Designing a minibinder for a HIRAN domain-containing protein

The target is a HIRAN domain-containing protein from Gammaproteobacteria.

Target sequence: MSSILVFLAIAALAYFFWRKRSVQRGGPSVQGHLPGPGTYEFDIVGESKYQDALEAICGGRTEDSAEHMTEAVLHLEDSNPHDNLAVRVDIDGRTVGYLSRKDARSYRQQLKRLGHERILCRCDAMVVGGWRRSRTDQGHFGVKLDLPVA

Starting binder: EEFEDEDGEYIAIVVEEDEDGIYKVTIYRNDDDGRSALIFEFESKEEALAYAEETAEYFASSPDYYEEHRYDNYSRYVRYRRRPRLRPYPRYR

The two are predicted to dock like this:
């Protein structure tokens, strides 16, 4: 009986320290990880505006489509002047796109269903595309997240 | 219209240690909005268990859920299942 109470008290203290460390960081703090099915079928939008960042992330272009396995961080961008529910996608600290408006809202609701509202989460990602074979044969980079679809 | 029973609604909180000594707490949720999960990593067992207990108490405060024990490999599994209640119509359409 008393062992359970001591256990719970220790647990609560550890949570406070963990939460405070996350809040006290100078940069963004990643608090959770969203597991995926390993299929990399979840699309994002807006990659066309971030092609230079995606090239840097992949270390340049080659003749082949990229298959750069990495990690994305999903930022709740409440300050976005066009959509205060926007969710920004960053890789290696660089913006590479956004969730669609529909997916951003679903993501925020998913966090609430799991008991959270304002945390940063990471997920597995893959940068694809970005081949360059000639001046007239090259493609855009794209980003696929390893999150459930539908 | 056809009525369908969704007895599988649950919230599960799993605490485990991986091969590298990292403690993980996973929240699983299955309900009529689908399946979702979220994983948190901790440097110490105390931090992981503190988070798991606070999370469990958050969900346990709901009158719609009751604790259902279910063993798994290492006895760090707490599962909350939604109490049955009358549902006069289907949830979709």
């Amino acid at each position: 009986m008393s062992s359970i109470l001591v256990f719970l008290a220790i647990a609560a203290l550890a949570y406070f320290f963990w939460r405070k460390r996350s809040v006290q960081r100078g940069g963004p703090s990643v608090q959770g990880h969203l597991p995926g099915p390993g299929t990399y079928e979840f699309d994002i939008v807006g990659e066309s505006k971030y092609q230079d960042a995606l090239e840097a992330i992949c270390g340049g272009r080659t003749e082949d489509s990229a298959e750069h396995m990495t990690e994305a961080v999903l930022h709740l961008e409440d300050s976005n002047p066009h959509d205060n529910l926007a969710v920004r996608v960053d890789i290696d600290g660089r913006t590479v796109g956004y969730l669609s408006r529909k997916d951003a809202r679903s993501y925020r609701q998913q966090l609430k269903r799991l008991g959270h509202e304002r945390i940063l989460c990471r997920c597995d990602a893959m940068v694809v595309g970005g081949w360059r074979r000639s001046r007239t044969d090259q493609g855009h980079f794209g980003v696929k997240l390893d999150l459930p679809v539908a | 219209e056809e009525f369908e029973d969704e007895d599988g609604e649950y919230i599960a909180i799993v605490v485990e240690e991986d091969e590298d000594g990292i403690y993980k707490v996973t929240i699983y949720r299955n309900d009529d909005d689908g399946r979702s999960a979220l994983i948190f990593e901790f440097e110490s067992k105390e931090e992981a268990l503190a988070y798991a207990e606070e999370t469990a108490e958050y969900f346990a405060s709901s009158p719609d859920y009751y604790e259902e024990h279910r063993y798994d490999n290492y006895s760090r599994y707490v599962r909350y299942r939604r109490r049955p209640r009358l549902r006069p119509y289907p949830r979709y359409r």

All structures and binding outcomes here are computed predictions, not measurements.

Would Arg29Leu with Glu43Asp mature the starting binder's affinity? No, predicted affinity erodes, and the starting design remains the reference. Binder Arg29, on the second strand, hydrogen-bonds to the backbone of target Arg113 despite their like charges, which leucine's side chain cannot do. Loop residue Glu43 has no regular target partner. The variant cannot be placed reliably, so the cause is unclear.

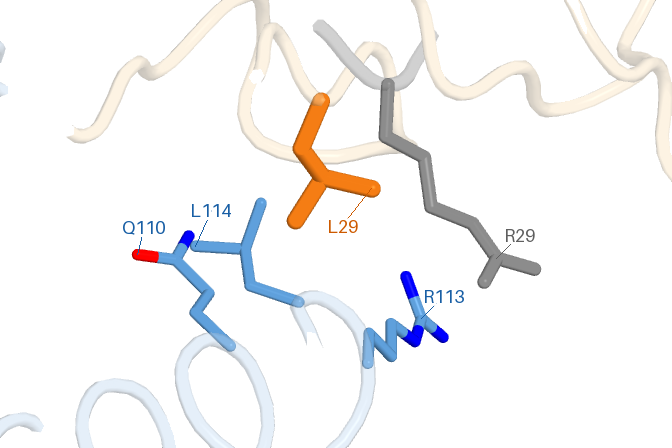
Arg29Leu near target Gln110, Arg113 and Leu114, with the old side chain gray, the new one orange and target residues blue. The close-ups each come from a single predicted structure, whose polar contacts are dashed; the description keeps to bonds found in a majority of the models.

True or false: would Arg29Gln, Phe40Tyr, Leu49Met and Glu53Gly boost affinity? False; predicted affinity drops sharply, and the binding mode becomes uncertain. Binder Phe40, on the third strand, rests against target Gln31, Gly32, His116 and Ile119, where an added hydroxyl may fit poorly. Arg29's contact with target Arg113 is also at stake, while helix positions 49 and 53 lie outside the reference's interface.

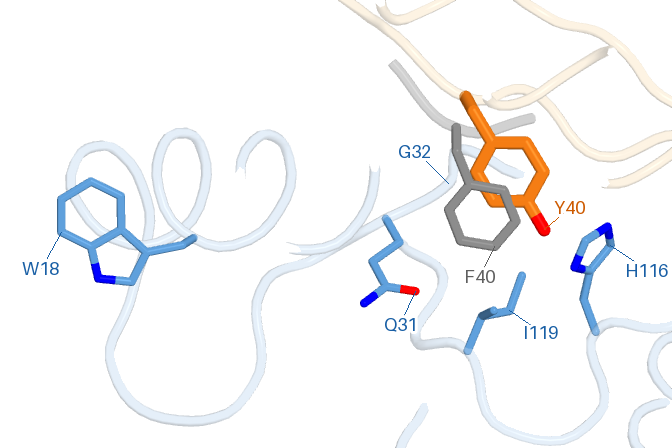
Phe40Tyr with target Trp18, Gln31, Gly32, His116 and Ile119.

Do Phe40Arg, Leu49Phe, Tyr51Phe and Glu54Asp make a better or a worse binder? A much worse one, by prediction, with no dependable placement. Arginine brings charge to Phe40's partly nonpolar site. On the binder's helix, position 51 loses the hydroxyl that can hydrogen-bond to target His116, and Glu54, which leans on target Tyr15, is shortened. Any of these could contribute.

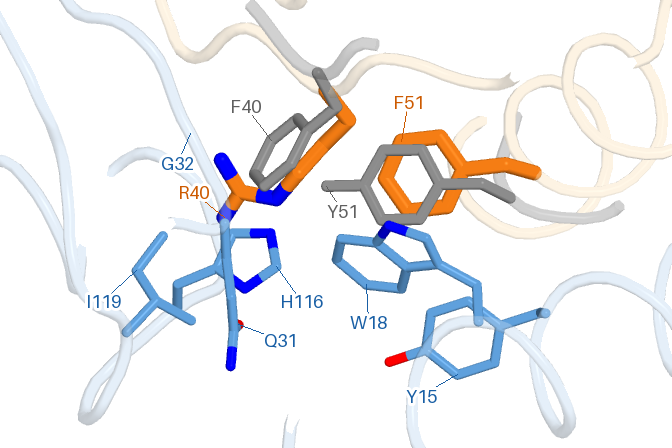
Phe40Arg and Tyr51Phe laid onto the reference pose, near target Tyr15, Gln31, His116 and Ile119.

Do Arg29Met, Phe40Tyr, Leu49His and Tyr58Trp leave binding intact? No, they severely impair predicted binding and leave the docking unresolved. As in round two, the binder gives up both Arg29 and Phe40. It also enlarges helix residue Tyr58, which lies against target Gly115, possibly with little room to spare.

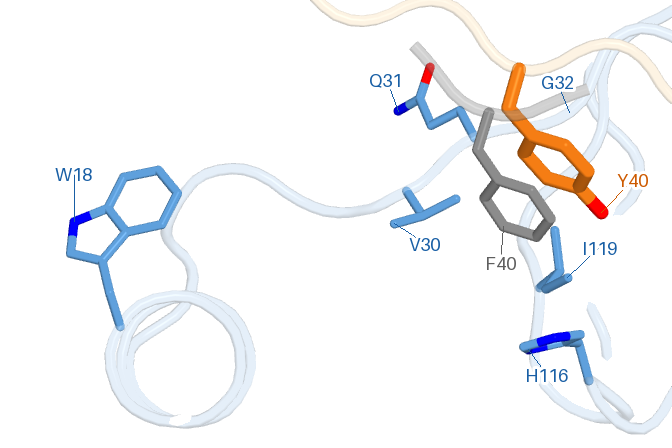
Phe40Tyr beside target Val30, Gln31, Gly32, His116 and Ile119.

What verdict describes the predicted effect of Ile27Arg, Glu41Asp, Glu43Pro and Phe59Leu on binding? Decline. Binder Arg27 keeps isoleucine's contact with target Leu114 and adds a hydrogen bond to its backbone, while Asp41 preserves the salt bridge to target Arg122. However, the binder shifts, Leu59 loses phenylalanine's contact with target Leu114, and Tyr58 leaves target Gly115. The lost helix packing may outweigh the new bond.

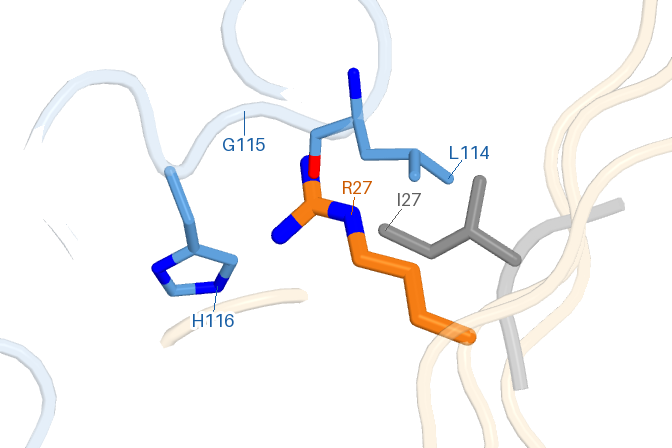
Ile27Arg with target Leu114, Gly115 and His116.

What do Ala37Met and Phe40Arg do to binding? They greatly weaken it in the prediction, which yields no trustworthy arrangement. The binder's small Ala37 sits against target Pro35, where methionine may be too bulky. Arginine again replaces the ring at position 40 with a flexible, charged chain, though neither substitution is tested alone.

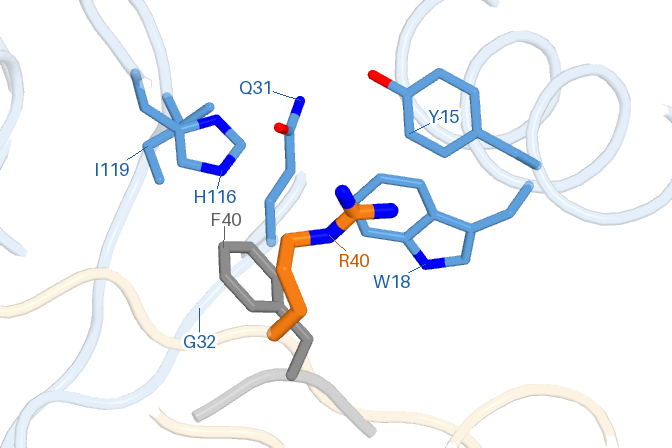
Phe40Arg laid onto the reference pose, near target Gln31, Gly32, His116 and Ile119.

Would Ile39Val, Ala50Glu, Tyr51Lys and Thr55Val count as affinity maturation? Yes, predicted affinity matures, and this variant becomes the reference. Binder Val39 retains the backbone hydrogen bond to target His33 and the packing against His33 and Pro35. Lys51 hydrogen-bonds to target His116 without tyrosine's ring packing, Val55 grazes that histidine, and Glu50 finds no partner. The binder shifts, its Leu38 trading target Leu34 for Ile119. This reseating may help, but no single substitution can be credited.

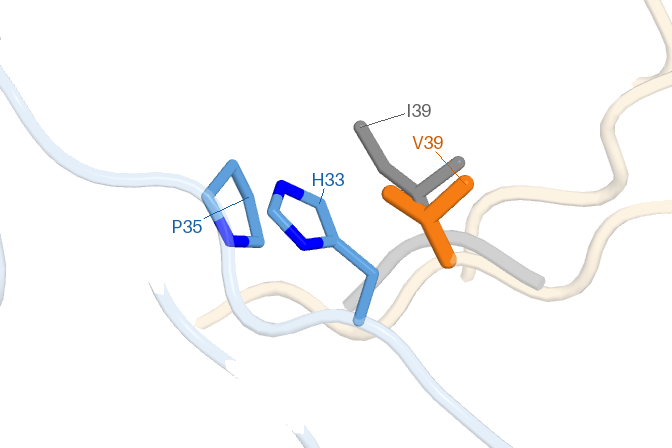
Ile39Val with target His33 and Pro35, the old binder laid onto the new pose.

True or false: would Arg29Leu and Asp32Pro raise affinity? True, predicted affinity goes up, and both are carried into the reference. Binder Leu29 gives up a hydrogen bond but nestles against target Arg113 and Leu114, removing a positive charge beside Arg113. Binder Glu9 gains a salt bridge to that arginine. Pro32 stays off the target and may stiffen its loop. Arg29Leu was also in the losing first round, so its value seems to depend on the surrounding sequence.

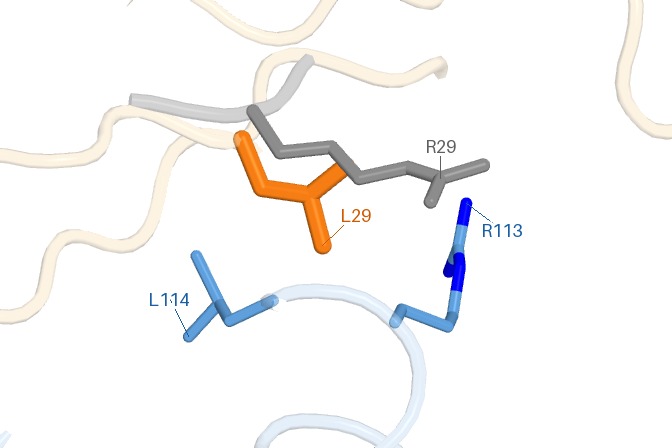
Arg29Leu with target Arg113 and Leu114.

Is the binder better or worse with Arg35Ile, Ala37Trp, Phe40Asn and Phe59Val? Far worse, as modelled, and its position is uncertain. Binder Arg35 only brushes target Pro148, so the others seem likelier causes. Tryptophan may crowd target Pro35, while asparagine and valine remove the rings that meet target Ile119 and Leu114, respectively.

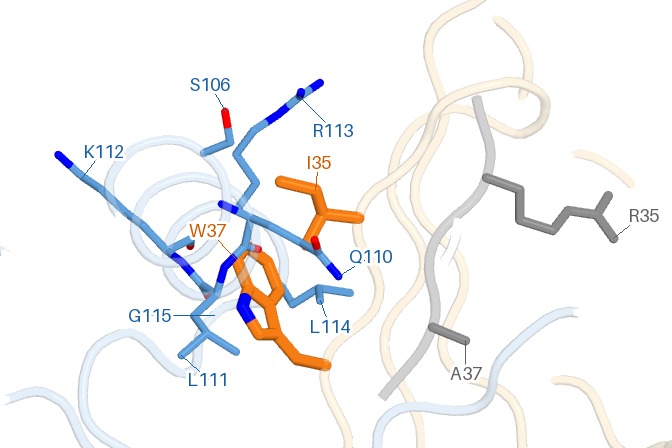
Ala37Trp and Arg35Ile laid onto the reference pose, with target Ser106 and Gln110 through Gly115.

Does binding survive Glu9Thr, Ile11Ala, Val39Leu and Tyr65Glu intact? No, the computed loss is large. Binder Thr9 cannot form the salt bridge to target Arg113, and positions 11 and 65 lose their light contact with it. Leu39 keeps its bond to target His33 but misses Pro35, and binder Phe59 leaves target Leu114. A new hydrogen bond from binder Tyr58 to the backbone of target Lys112 apparently cannot compensate.

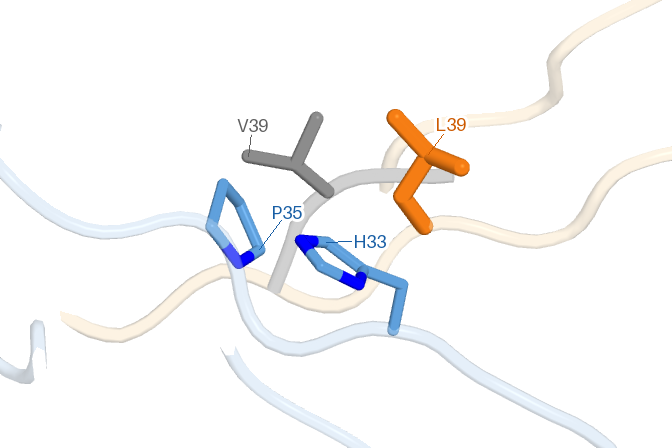
Val39Leu with target His33 and Pro35.

What is predicted for binding with Tyr28Phe, Arg35Leu, Leu38Thr and Val55Asp? Collapse. No clear binding mode emerges. Binder Leu38 fits against target Gly32, His116 and Ile119, and the smaller, polar threonine probably fills that space poorly. Asp55 adds charge near the same histidine, while positions 28 and 35 make only glancing contacts in the reference.

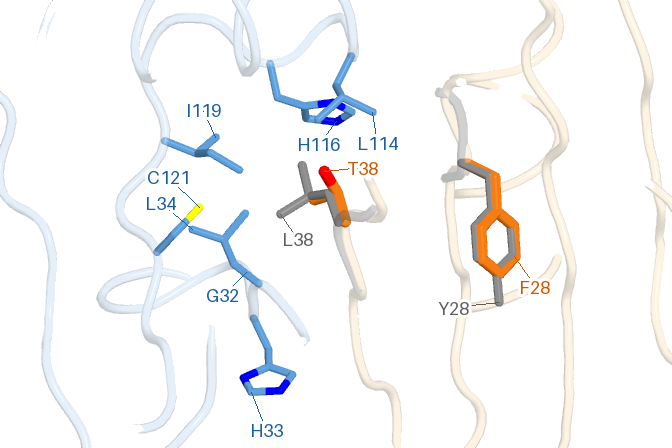
Leu38Thr and Tyr28Phe laid onto the reference pose, near target Gly32, Leu114, His116 and Ile119.

How do Leu38Ala, Phe40Tyr, Lys51Arg and Tyr58Leu affect binding? They are expected to impair it badly, and the complex cannot be modelled with confidence. The first three alter binder residues that meet target His116, with alanine likely leaving a gap. Leu58 removes the ring against target Gly115. Their separate effects are unknown.

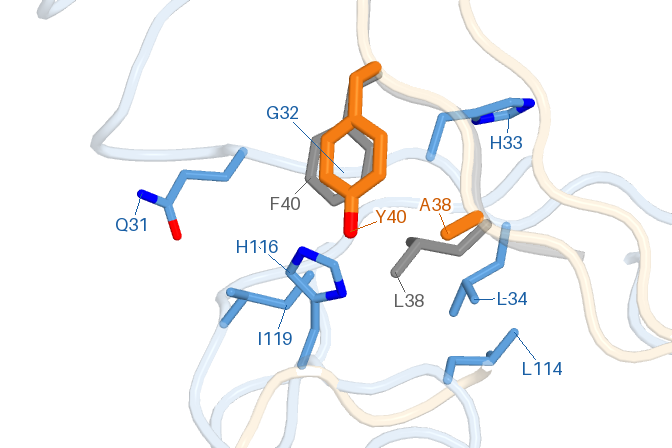
Leu38Ala and Phe40Tyr laid onto the reference pose, near target Gln31, Gly32, His116 and Ile119.

Would Ala56Phe and Arg83Tyr mature affinity? No, predicted affinity erodes. Neither binder position, one in the helix and one in a loop, engages the target before or after, so the effect is presumably indirect. The binder shifts and its Gly34 backbone gains a hydrogen bond to target Arg113, but Glu9 loses its salt bridge there and Phe40 parts from target Gly32.

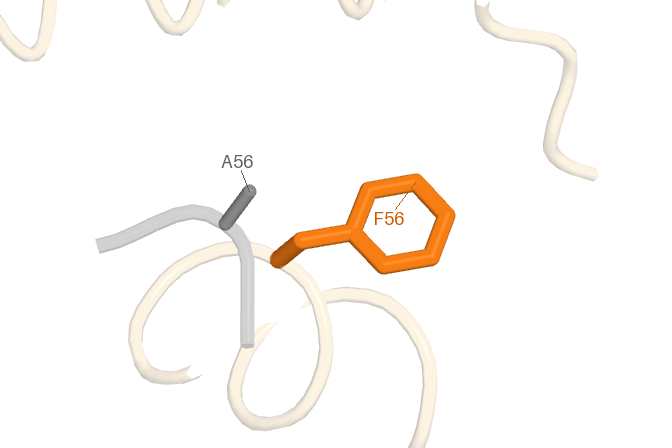
Ala56Phe, with no target residue close enough to be drawn.

True or false: would Asp31Glu, Ala37Ser, Val39Ile and Phe40Met boost affinity? False; predicted affinity goes down. Binder Glu31 keeps the salt bridge to target Arg113 and adds packing, Ile39 matches valine's contacts, and Val55 settles against target His116. But Ser37 only skims target Leu34 and Pro35, and Met40 holds target His116 and Ile119 without reaching Gln31 or Gly32. Binder Glu9 and Ser36 also lose target Arg113 and Gln110, respectively. These losses plausibly dominate.

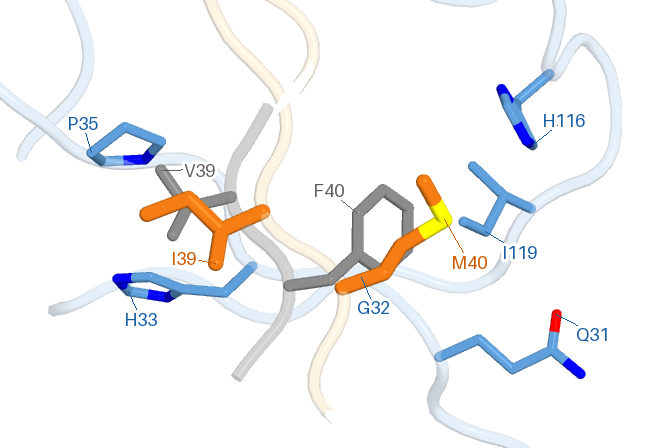
Phe40Met and Val39Ile with target Gln31, Gly32, His33, Pro35, His116 and Ile119.

Do Leu29Asp, Val39Thr, Tyr58Trp and Phe59Trp give a better or a worse binder? A far worse one, by prediction. Binder Asp29 forms a salt bridge to target Arg113, but Glu9's disappears, as does leucine's packing. Thr39 keeps only the backbone bond to target His33. Trp58 still meets target Gly115, whereas Trp59 loses Leu114. Charge pairing seems a poor exchange for nonpolar contact here.

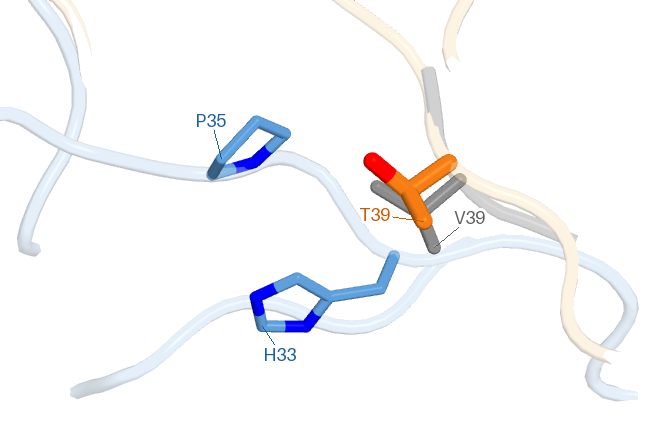
Val39Thr with target His33 and Pro35, the old binder laid onto the new pose.

The best design comes from round eight and carries Arg29Leu, Asp32Pro, Ile39Val, Ala50Glu, Tyr51Lys and Thr55Val. It is predicted to bind far better than the start, with a confidently modelled interface.

Final binder: EEFEDEDGEYIAIVVEEDEDGIYKVTIYLNDPDGRSALVFEFESKEEALEKAEEVAEYFASSPDYYEEHRYDNYSRYVRYRRRPRLRPYPRYR

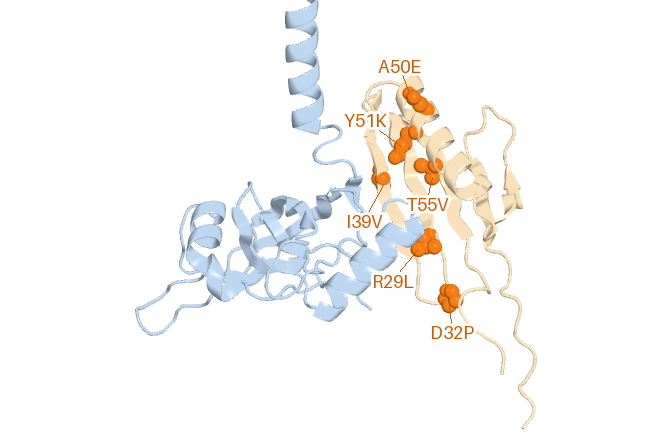
The final complex, target pale blue and binder pale orange, with side chains that differ from the start as orange spheres.

What does this target want from a binder? The predictions favor a strand that pairs with the backbone of target His33, with small Ala37 and nonpolar Val39 against target Pro35, and Leu38 and Phe40 covering target Gly32, His116 and Ile119. They favor hydrophobic binder residues Ile27, Leu29 and Phe59 around target Leu114, and Tyr58 over target Gly115. Acidic binder residues Glu9 and Asp31 pair with target Arg113, Glu41 pairs with target Arg122, and Lys51 hydrogen-bonds to target His116.

Although substitutions always come in groups, the predictions argue against replacing binder Phe40 or Phe59, shrinking Leu38, enlarging Ala37, or giving up nonpolar packing for an extra polar bond.